# Redesigning a minibinder against a COQ10 START domain protein

One leucine stands out at this site: it sits on a target helix and meets all three helices of the starting binder. The target is the coenzyme Q-binding protein COQ10 START domain-containing protein from Actinomycetes, and the binder has 63 residues. Every structure and binding outcome here comes from computation, not experiment.

Target sequence: MRAPRPWGHRGPGTVDEERHLRVPVRTAYDRWTQYESFPRFARHVHRVEQVRPAVTRWFVRLGPLRHEFHAEVVEQHPDTLVAWHTLGSRVVHEGEATFRATGPDTCVVTLTLRVPCPPVVPRRAAEALLRPIVSAELDRFRTFVETVGDVGEAWRGTIHRGRVEHVEKEPPAHPGWVHG

Starting binder: MDRELTKKEAAELIRAYMERHGGKSGLTREDVRELLRLIEEADDDSAVMQFIYNIFIAEAARQ

A model of the two together, with the target as the first chain:
Amino acid sequence: MRAPRPWGHRGPGTVDEERHLRVPVRTAYDRWTQYESFPRFARHVHRVEQVRPAVTRWFVRLGPLRHEFHAEVVEQHPDTLVAWHTLGSRVVHEGEATFRATGPDTCVVTLTLRVPCPPVVPRRAAEALLRPIVSAELDRFRTFVETVGDVGEAWRGTIHRGRVEHVEKEPPAHPGWVHG
Amino acid sequence: MDRELTKKEAAELIRAYMERHGGKSGLTREDVRELLRLIEEADDDSAVMQFIYNIFIAEAARQ
């Protein structure tokens, strides 16, 4: 019985999807990075707490089970991308959202999600499980962003390797982030 | 929240997932049968059970 990390050795289950959005890239990016607003469109997310500029705590419901996990943003670049992974060993996944303007009022968002997949699980089945998750998230996000419009200002800092390196605009609601 | 996912719960999650996404996901009945077999044969703390847990936590977090 020697299976220390079989899914990490065999390569990850990775899928991506993209959607065209009828909003400026700045709007899409700002909405994505307002993590505490995710319960407004992510039905199973009960609450998200911004713990530090690069770390959020997620409270989710899975049937009768209630779960919590932390996510760390390793790269965040305004209007361009957010890349994250979970912290700890119980919940393991990583992802990346990229944003590209296609016009002054339009953009493309690409969401990539990777869940480590053990070798005994066929890659085709793993991707078939993962793809609807990515697709549904992008569809819900698109609907939310296109129907709600602008809702306040987002934190527009740069994160590199988990560290805040630059703040384009510092919102006063989160003063602890600058100490992080 | 710290309790583990039972095999019965994992099987129910897979079946419900097929009902929600079967036509859109490319997940076939054969895929579901294979996944259910892997769950039944797995130890409770196996990589298979961890994978199922991670899929459904990711689904919950992204829905």
């Amino acid at each position: 019985m020697r299976a220390p990390r079989p899914w990490g050795h065999r390569g990850p289950g990775t899928v991506d999807e993209e959607r065209h959005l009828r909003v400026p890239v700045r709007t899409a990016y700002d909405r994505w990075t307002q993590y505490e607003s995710f319960p407004r469109f992510a039905r199973h997310v009960h609450r998200v707490e911004q713990v530090r500029p690069a770390v959020t705590r997620w409270f989710v419901r899975l049937g009768p089970l209630r779960h919590e996990f932390h996510a760390e943003v390793v790269e965040q670049h305004p209007d361009t991308l957010v890349a994250w992974h979970t912290l700890g060993s119980r919940v393991v996944h990583e992802g990346e959202a990229t944003f590209r303007a296609t016009g002054p009022d339009t953009c493309v968002v690409t969401l990539t999600l990777r869940v480590p997949c053990p070798p005994v699980v066929p890659r085709r089945a793993a991707e078939a499980l993962l793809r609807p998750i990515v697709s549904a998230e992008l569809d819900r996000f698109r609907t939310f962003v296109e129907t709600v419009g602008d809702v306040g200002e987002a934190w527009r800092g740069t994160i590199h390797r988990g560290r805040v390196e630059h703040v384009e605009k510092e919102p006063p609601a989160h003063p602890g982030w600058v100490h992080g | 929240m710290d309790r583990e996912l039972t095999k019965k719960e994992a099987a129910e999650l897979i079946r419900a997932y097929m009902e929600r996404h079967g036509g859109k996901s490319g997940l076939t009945r054969e895929d579901v049968r294979e996944l259910l077999r892997l769950i039944e044969e797995a130890d409770d703390d196996s990589a298979v059970m961890q994978f199922i847990y991670n899929i459904f936590i990711a689904e919950a977090a992204r829905q």

That leucine is target L129. Binder helix 3 supplies most of the interface, lying between the target's L129 helix and the strands carrying H67, F69 and V91. Each design modifies the incumbent, meaning the best design so far.

## Design 1: E59F/A61G

Predicted binding for E59F/A61G is about equal to the incumbent's. In helix 3, F59 rests against target I133 just as the glutamate does, while G61 gives up the alanine's contact with target F69. The added ring finds no new partner, and the starting design stays.

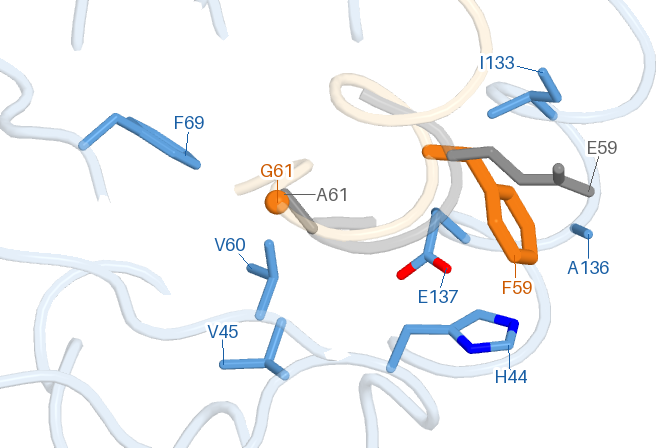
E59F and A61G near target F69 and I133, with old side chains gray, new ones orange and target residues blue. Throughout, dashed lines are the polar contacts of just the one model drawn; some don't hold up in repeat predictions, and the text doesn't count them.

## Design 2: D2N/Y17F

Against the incumbent, D2N/Y17F computes as better. In the N-terminal loop, position 2 trades a backbone hydrogen bond to target R90 for contact with target H67 and a hydrogen bond to the E68 backbone. In helix 1, F17 loses the tyrosine's hydrogen bond to the target L129 backbone but still lies against L129 and P132, so that bond appears dispensable. Either change could explain the gain, and both carry forward.

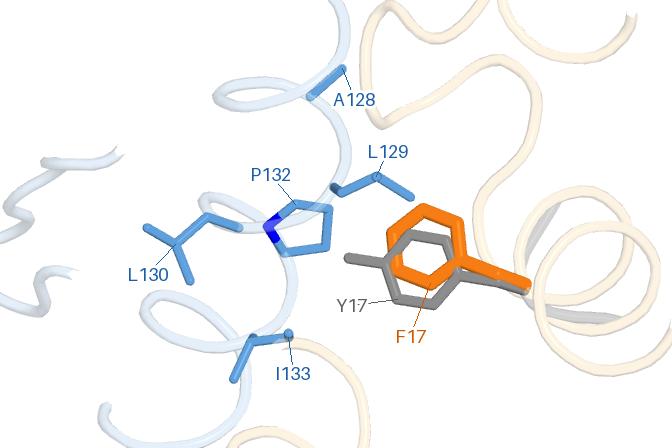
Y17F beside target L129, P132 and I133.

## Design 3: F51M/F56L

The F51M/F56L variant is expected to bind far less tightly than the incumbent. Binder F51, in helix 3, fills a hydrophobic pocket lined by target V115, C117, P118, V121, A126 and L129, while F56 leans on target L62. The variant cannot be placed reliably, so its contacts are unknown. Smaller side chains plausibly underfill the space the two rings occupy.

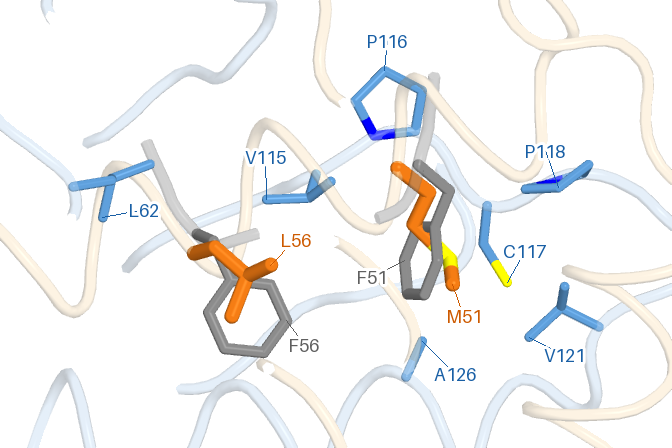
F51M and F56L with target L62, V115, P118 and V121.

## Design 4: L13K/G26S

With L13K/G26S, the binder is predicted to engage the target far less readily. L13 in helix 1 covers target L62, and loop residue G26 only grazes target A128. No dependable model of the new complex emerges. A charge beside a target leucine may be costly, or the loop may need glycine's flexibility. Neither change is kept.

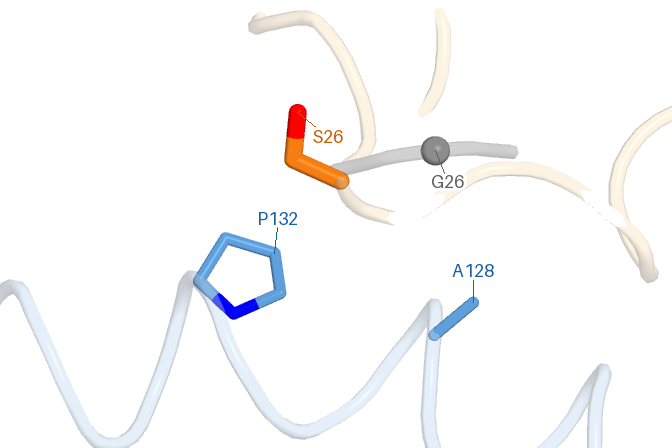
G26S near target A128 and P132.

## Design 5: Q50V/N54L

Modelled binding under Q50V/N54L is severely impaired. In the incumbent, these helix 3 amides hydrogen-bond to the target backbone, Q50 at R90 and N54 at V92. The variant's position is uncertain, but valine and leucine side chains cannot make such bonds and would probably leave polar groups on the target strand unpaired.

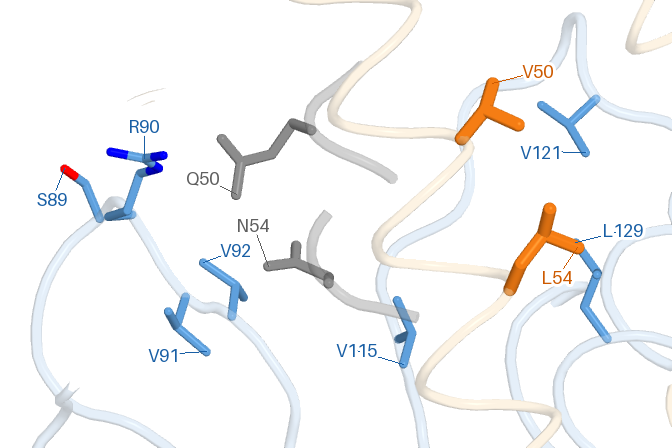
Q50V and N54L, laid onto the earlier design's pose, beside target S89, R90 and V92.

## Design 6: E9P/A60G

Predicted binding for E9P/A60G is far worse than the incumbent's. Binder E9 only brushes target P64 and L65, while A60 sits against target H44 and V60. The variant has no trustworthy placement. Proline in helix 1 and glycine in helix 3 both disfavor helical structure, so the damage may lie in the binder's own fold.

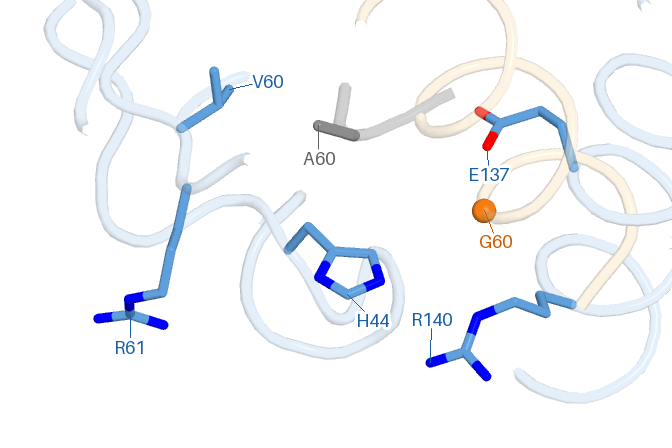
A60G, overlaid on the earlier design's pose, near target H44 and V60.

## Design 7: F51T/Y53L

Compared with the incumbent, F51T/Y53L computes as far worse. T51 hydrogen-bonds to the target P116 backbone but keeps only P118 of the phenylalanine's pocket partners. L53 still touches target H67, without the tyrosine's hydrogen bond to it or its reach to R90 and V91. A new polar bond seems poor compensation for two lost rings in helix 3.

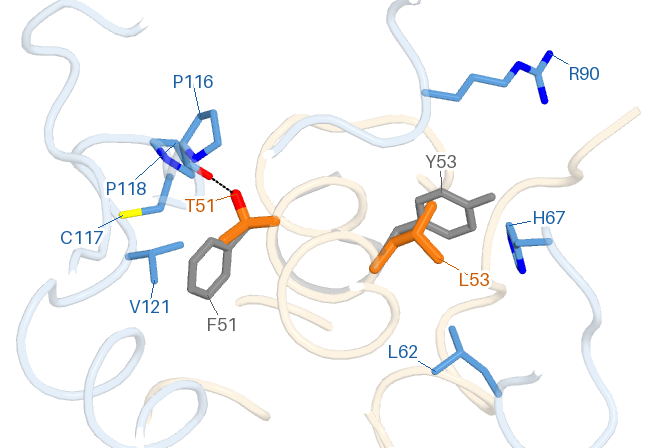
F51T and Y53L with target H67, R90, P116 and P118.

## Design 8: A58L/R62A

The A58L/R62A variant is expected to bind more tightly than the incumbent. Late in helix 3, A58 hardly reaches the target, whereas L58 settles against target H93 and I133. A62 loses the arginine's contact with target W84 but retains I133 and E137. Leucine probably fills spare room, though trimming the arginine may also help. This becomes the incumbent.

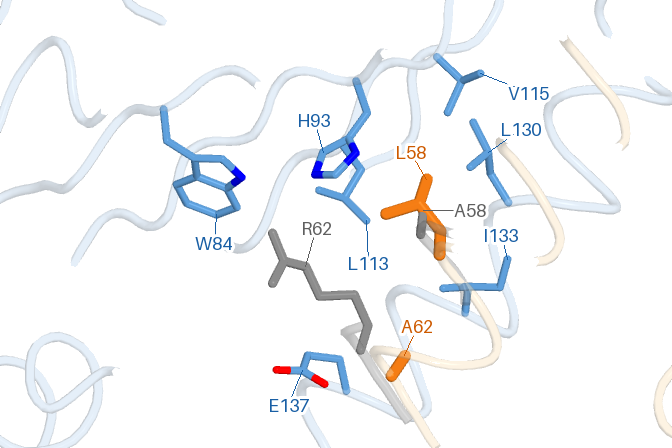
A58L and R62A among target W84, H93, I133 and E137.

## Design 9: I55F/E59L

Carrying I55F/E59L, the binder is predicted to bind less readily. In helix 3, position 55 keeps target L129 but exchanges L130 for I133, and L59 touches target I133 as the glutamate does. The ring may fit less well than branched isoleucine, or the lost charge may matter. Both changes are dropped.

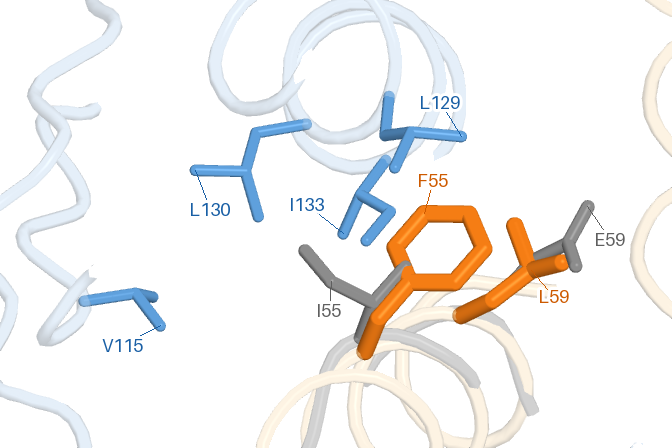
I55F and E59L against target L129, L130 and I133.

## Design 10: L35M/E59M

Under L35M/E59M, modelled binding is impaired. M35 in helix 2 makes firmer contact with target V121 than the leucine does, and M59 stays on target I133. These contacts do not explain the decline, and the incumbent stands.

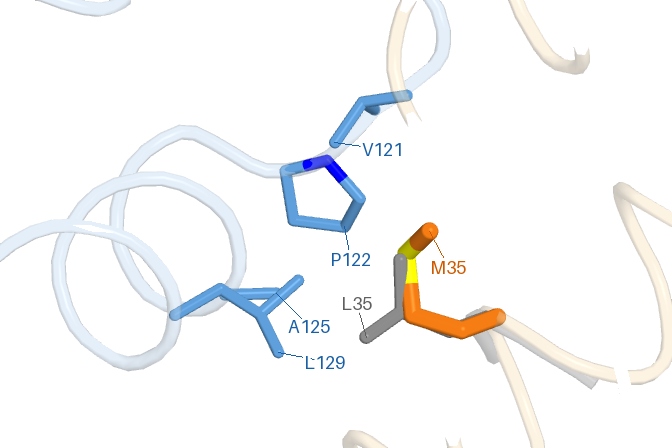
L35M near target V121 and L129.

## Design 11: M1Y/A61V

Predicted binding for M1Y/A61V roughly matches the incumbent's. The binder's first residue shifts from target E68 to R66 and H67. Near the end of helix 3, V61 meets target V45 and F69, where the incumbent's alanine makes only glancing contacts. The extra packing brings no clear net benefit, and neither change is retained.

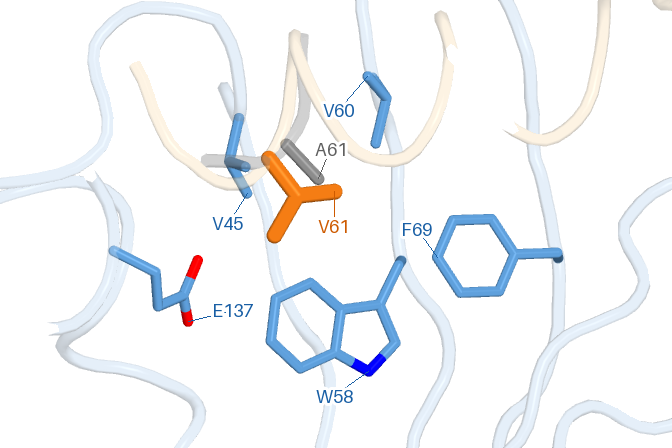
A61V facing target V45, W58, V60 and F69.

## Design 12: N54S/A61I

Set against the incumbent, N54S/A61I computes as better. S54 packs less than asparagine but preserves the hydrogen bond to the target V92 backbone. I61 nestles among target V45, W58, V60 and F69, and its backbone hydrogen-bonds to target R140. Isoleucine plausibly fills this hydrophobic pocket more completely than valine, although its effect is not separated from the serine's. Both changes enter the incumbent.

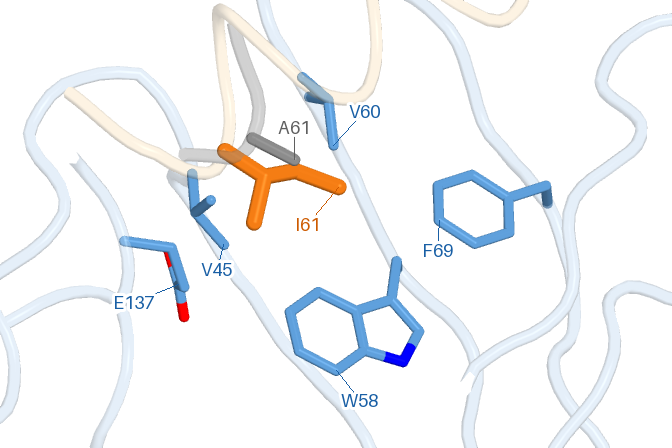
A61I facing target V45, W58, V60 and F69.

## Design 13: K24R/D31E

The K24R/D31E variant is expected to bind about as well as the incumbent. Position 24 in helix 1 has no lasting target contact with either side chain. In helix 2, E31 keeps the aspartate's salt bridge to target R124 and its contact with A125, suggesting that either acid serves. The incumbent is unchanged.

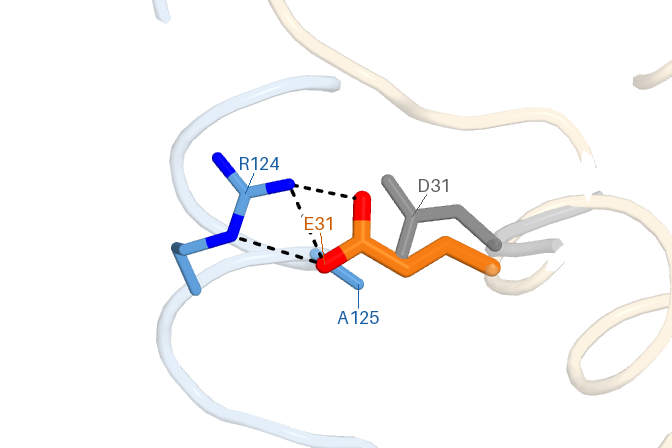
D31E beside target R124 and A125.

## Design 14: I14F/L58M

With I14F/L58M, the binder is predicted to bind much as before. F14 in helix 1 stays on target L129. M58 keeps target H93 and L113 and adds V115, L130 and I133, while binder F17 and S25 lose target P132. Gains and losses may cancel, and the pair is not adopted.

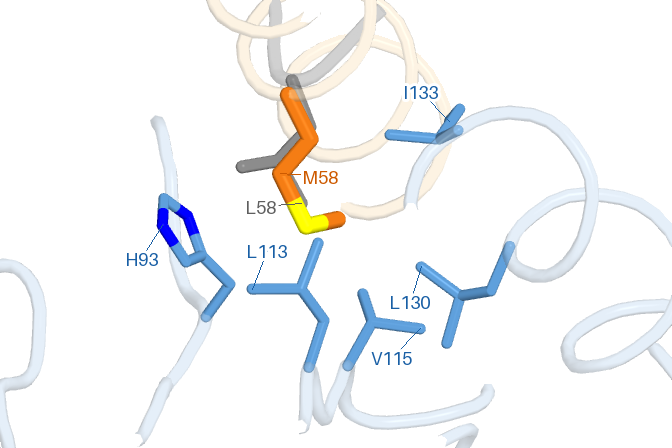
L58M among target H93, L113, V115, L130 and I133.

## Design 15: D31E/E59A

Computed binding under D31E/E59A is impaired. E31 holds the salt bridge to target R124 and A59 still touches target I133, but binder F17 loses I133 and binder I55 loses target L129. Since D31E is tolerated in design 13, E59A is the likelier cause. Size alone is an unlikely explanation, as designs with leucine or methionine here also decline, while the one with phenylalanine holds level.

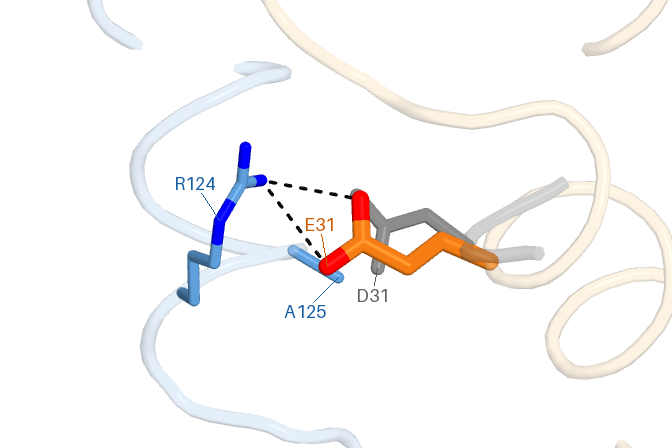
D31E with target R124 and A125.

## Design 16: Y53H/I57V

Predicted binding for Y53H/I57V is about level with the incumbent's. In helix 3, H53 keeps target H67 and R90 but loses L62, V91 and the hydrogen bond to H67. V57 retains target H67, F69 and V91, losing L62. This patch seems to accept a smaller ring and a shorter branched side chain, but the incumbent stays.

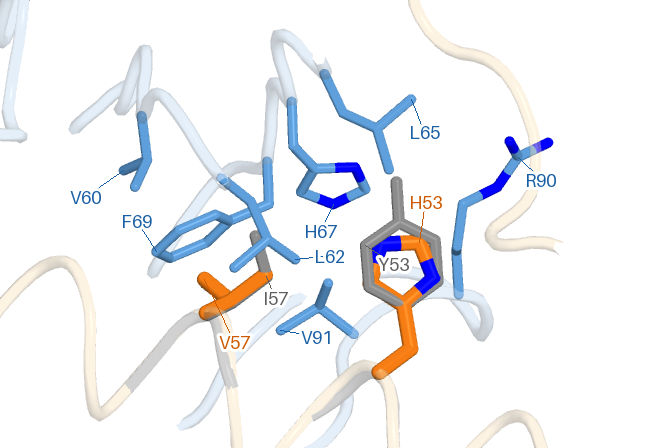
Y53H and I57V near target L62, H67, F69 and V91.

## Design 17: D31E/F56Y

Relative to the incumbent, D31E/F56Y computes as worse. E31 again pairs with target R124, and Y56 in helix 3 remains on target L62. However, binder L13 and Y53 both lose L62, and binder L5 loses target L65. Given the earlier tolerance of D31E, the added hydroxyl probably unsettles this nonpolar cluster.

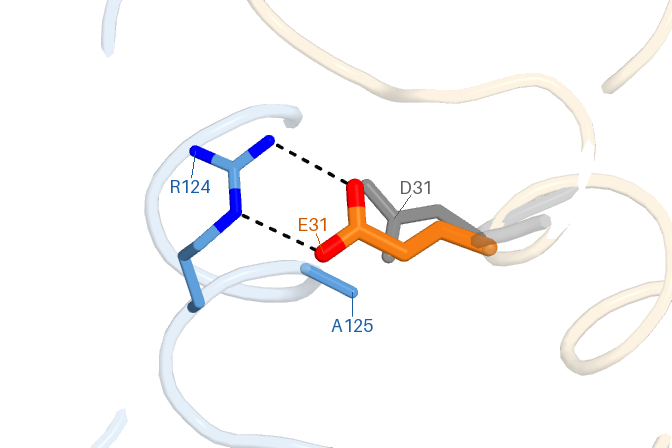
D31E next to target R124 and A125.

## The resulting binder

The best design is design 12, which carries D2N/Y17F/N54S/A58L/A61I/R62A. It is predicted to bind far better than the start, and its interface is modelled with confidence.

Final sequence: MNRELTKKEAAELIRAFMERHGGKSGLTREDVRELLRLIEEADDDSAVMQFIYSIFILEAIAQ

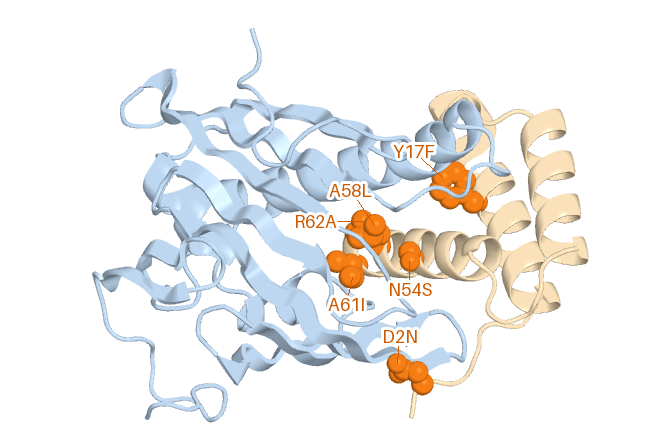
The whole final complex, with the target pale blue, the binder pale orange and side chains that differ from the start as orange spheres.

## What this target wants

The predictions favor a binder whose helix 3 carries the interface with well-fitted hydrophobic side chains. F51 occupies the pocket around target P118 and V121, I55 covers target L129 and L130, and F56 joins helix 1 residue L13 on target L62. Farther along, they favor L58 against target H93 and L113, paired with a small residue at 62, and I61 among target V45, W58, V60 and F69. A ring at 53 and a branched aliphatic residue at 57 suit the surface around target H67.

The favored polar contacts are hydrogen bonds from binder positions 50 and 54 to the backbone of the target's S89 to V92 strand, with serine sufficient at 54, and an acid at 31 facing target R124. The favored binder also has N2 near target E68 and F17 over target L129 and P132.

Because the changes come in pairs, these single-position preferences remain inferences. The predictions argue against pairs that remove the F51 ring, make both 50 and 54 nonpolar, combine a charge at 13 with loss of G26, or put proline and glycine into the helices. They also discourage phenylalanine at 55 and tyrosine at 56, and no design that replaces E59 comes out ahead.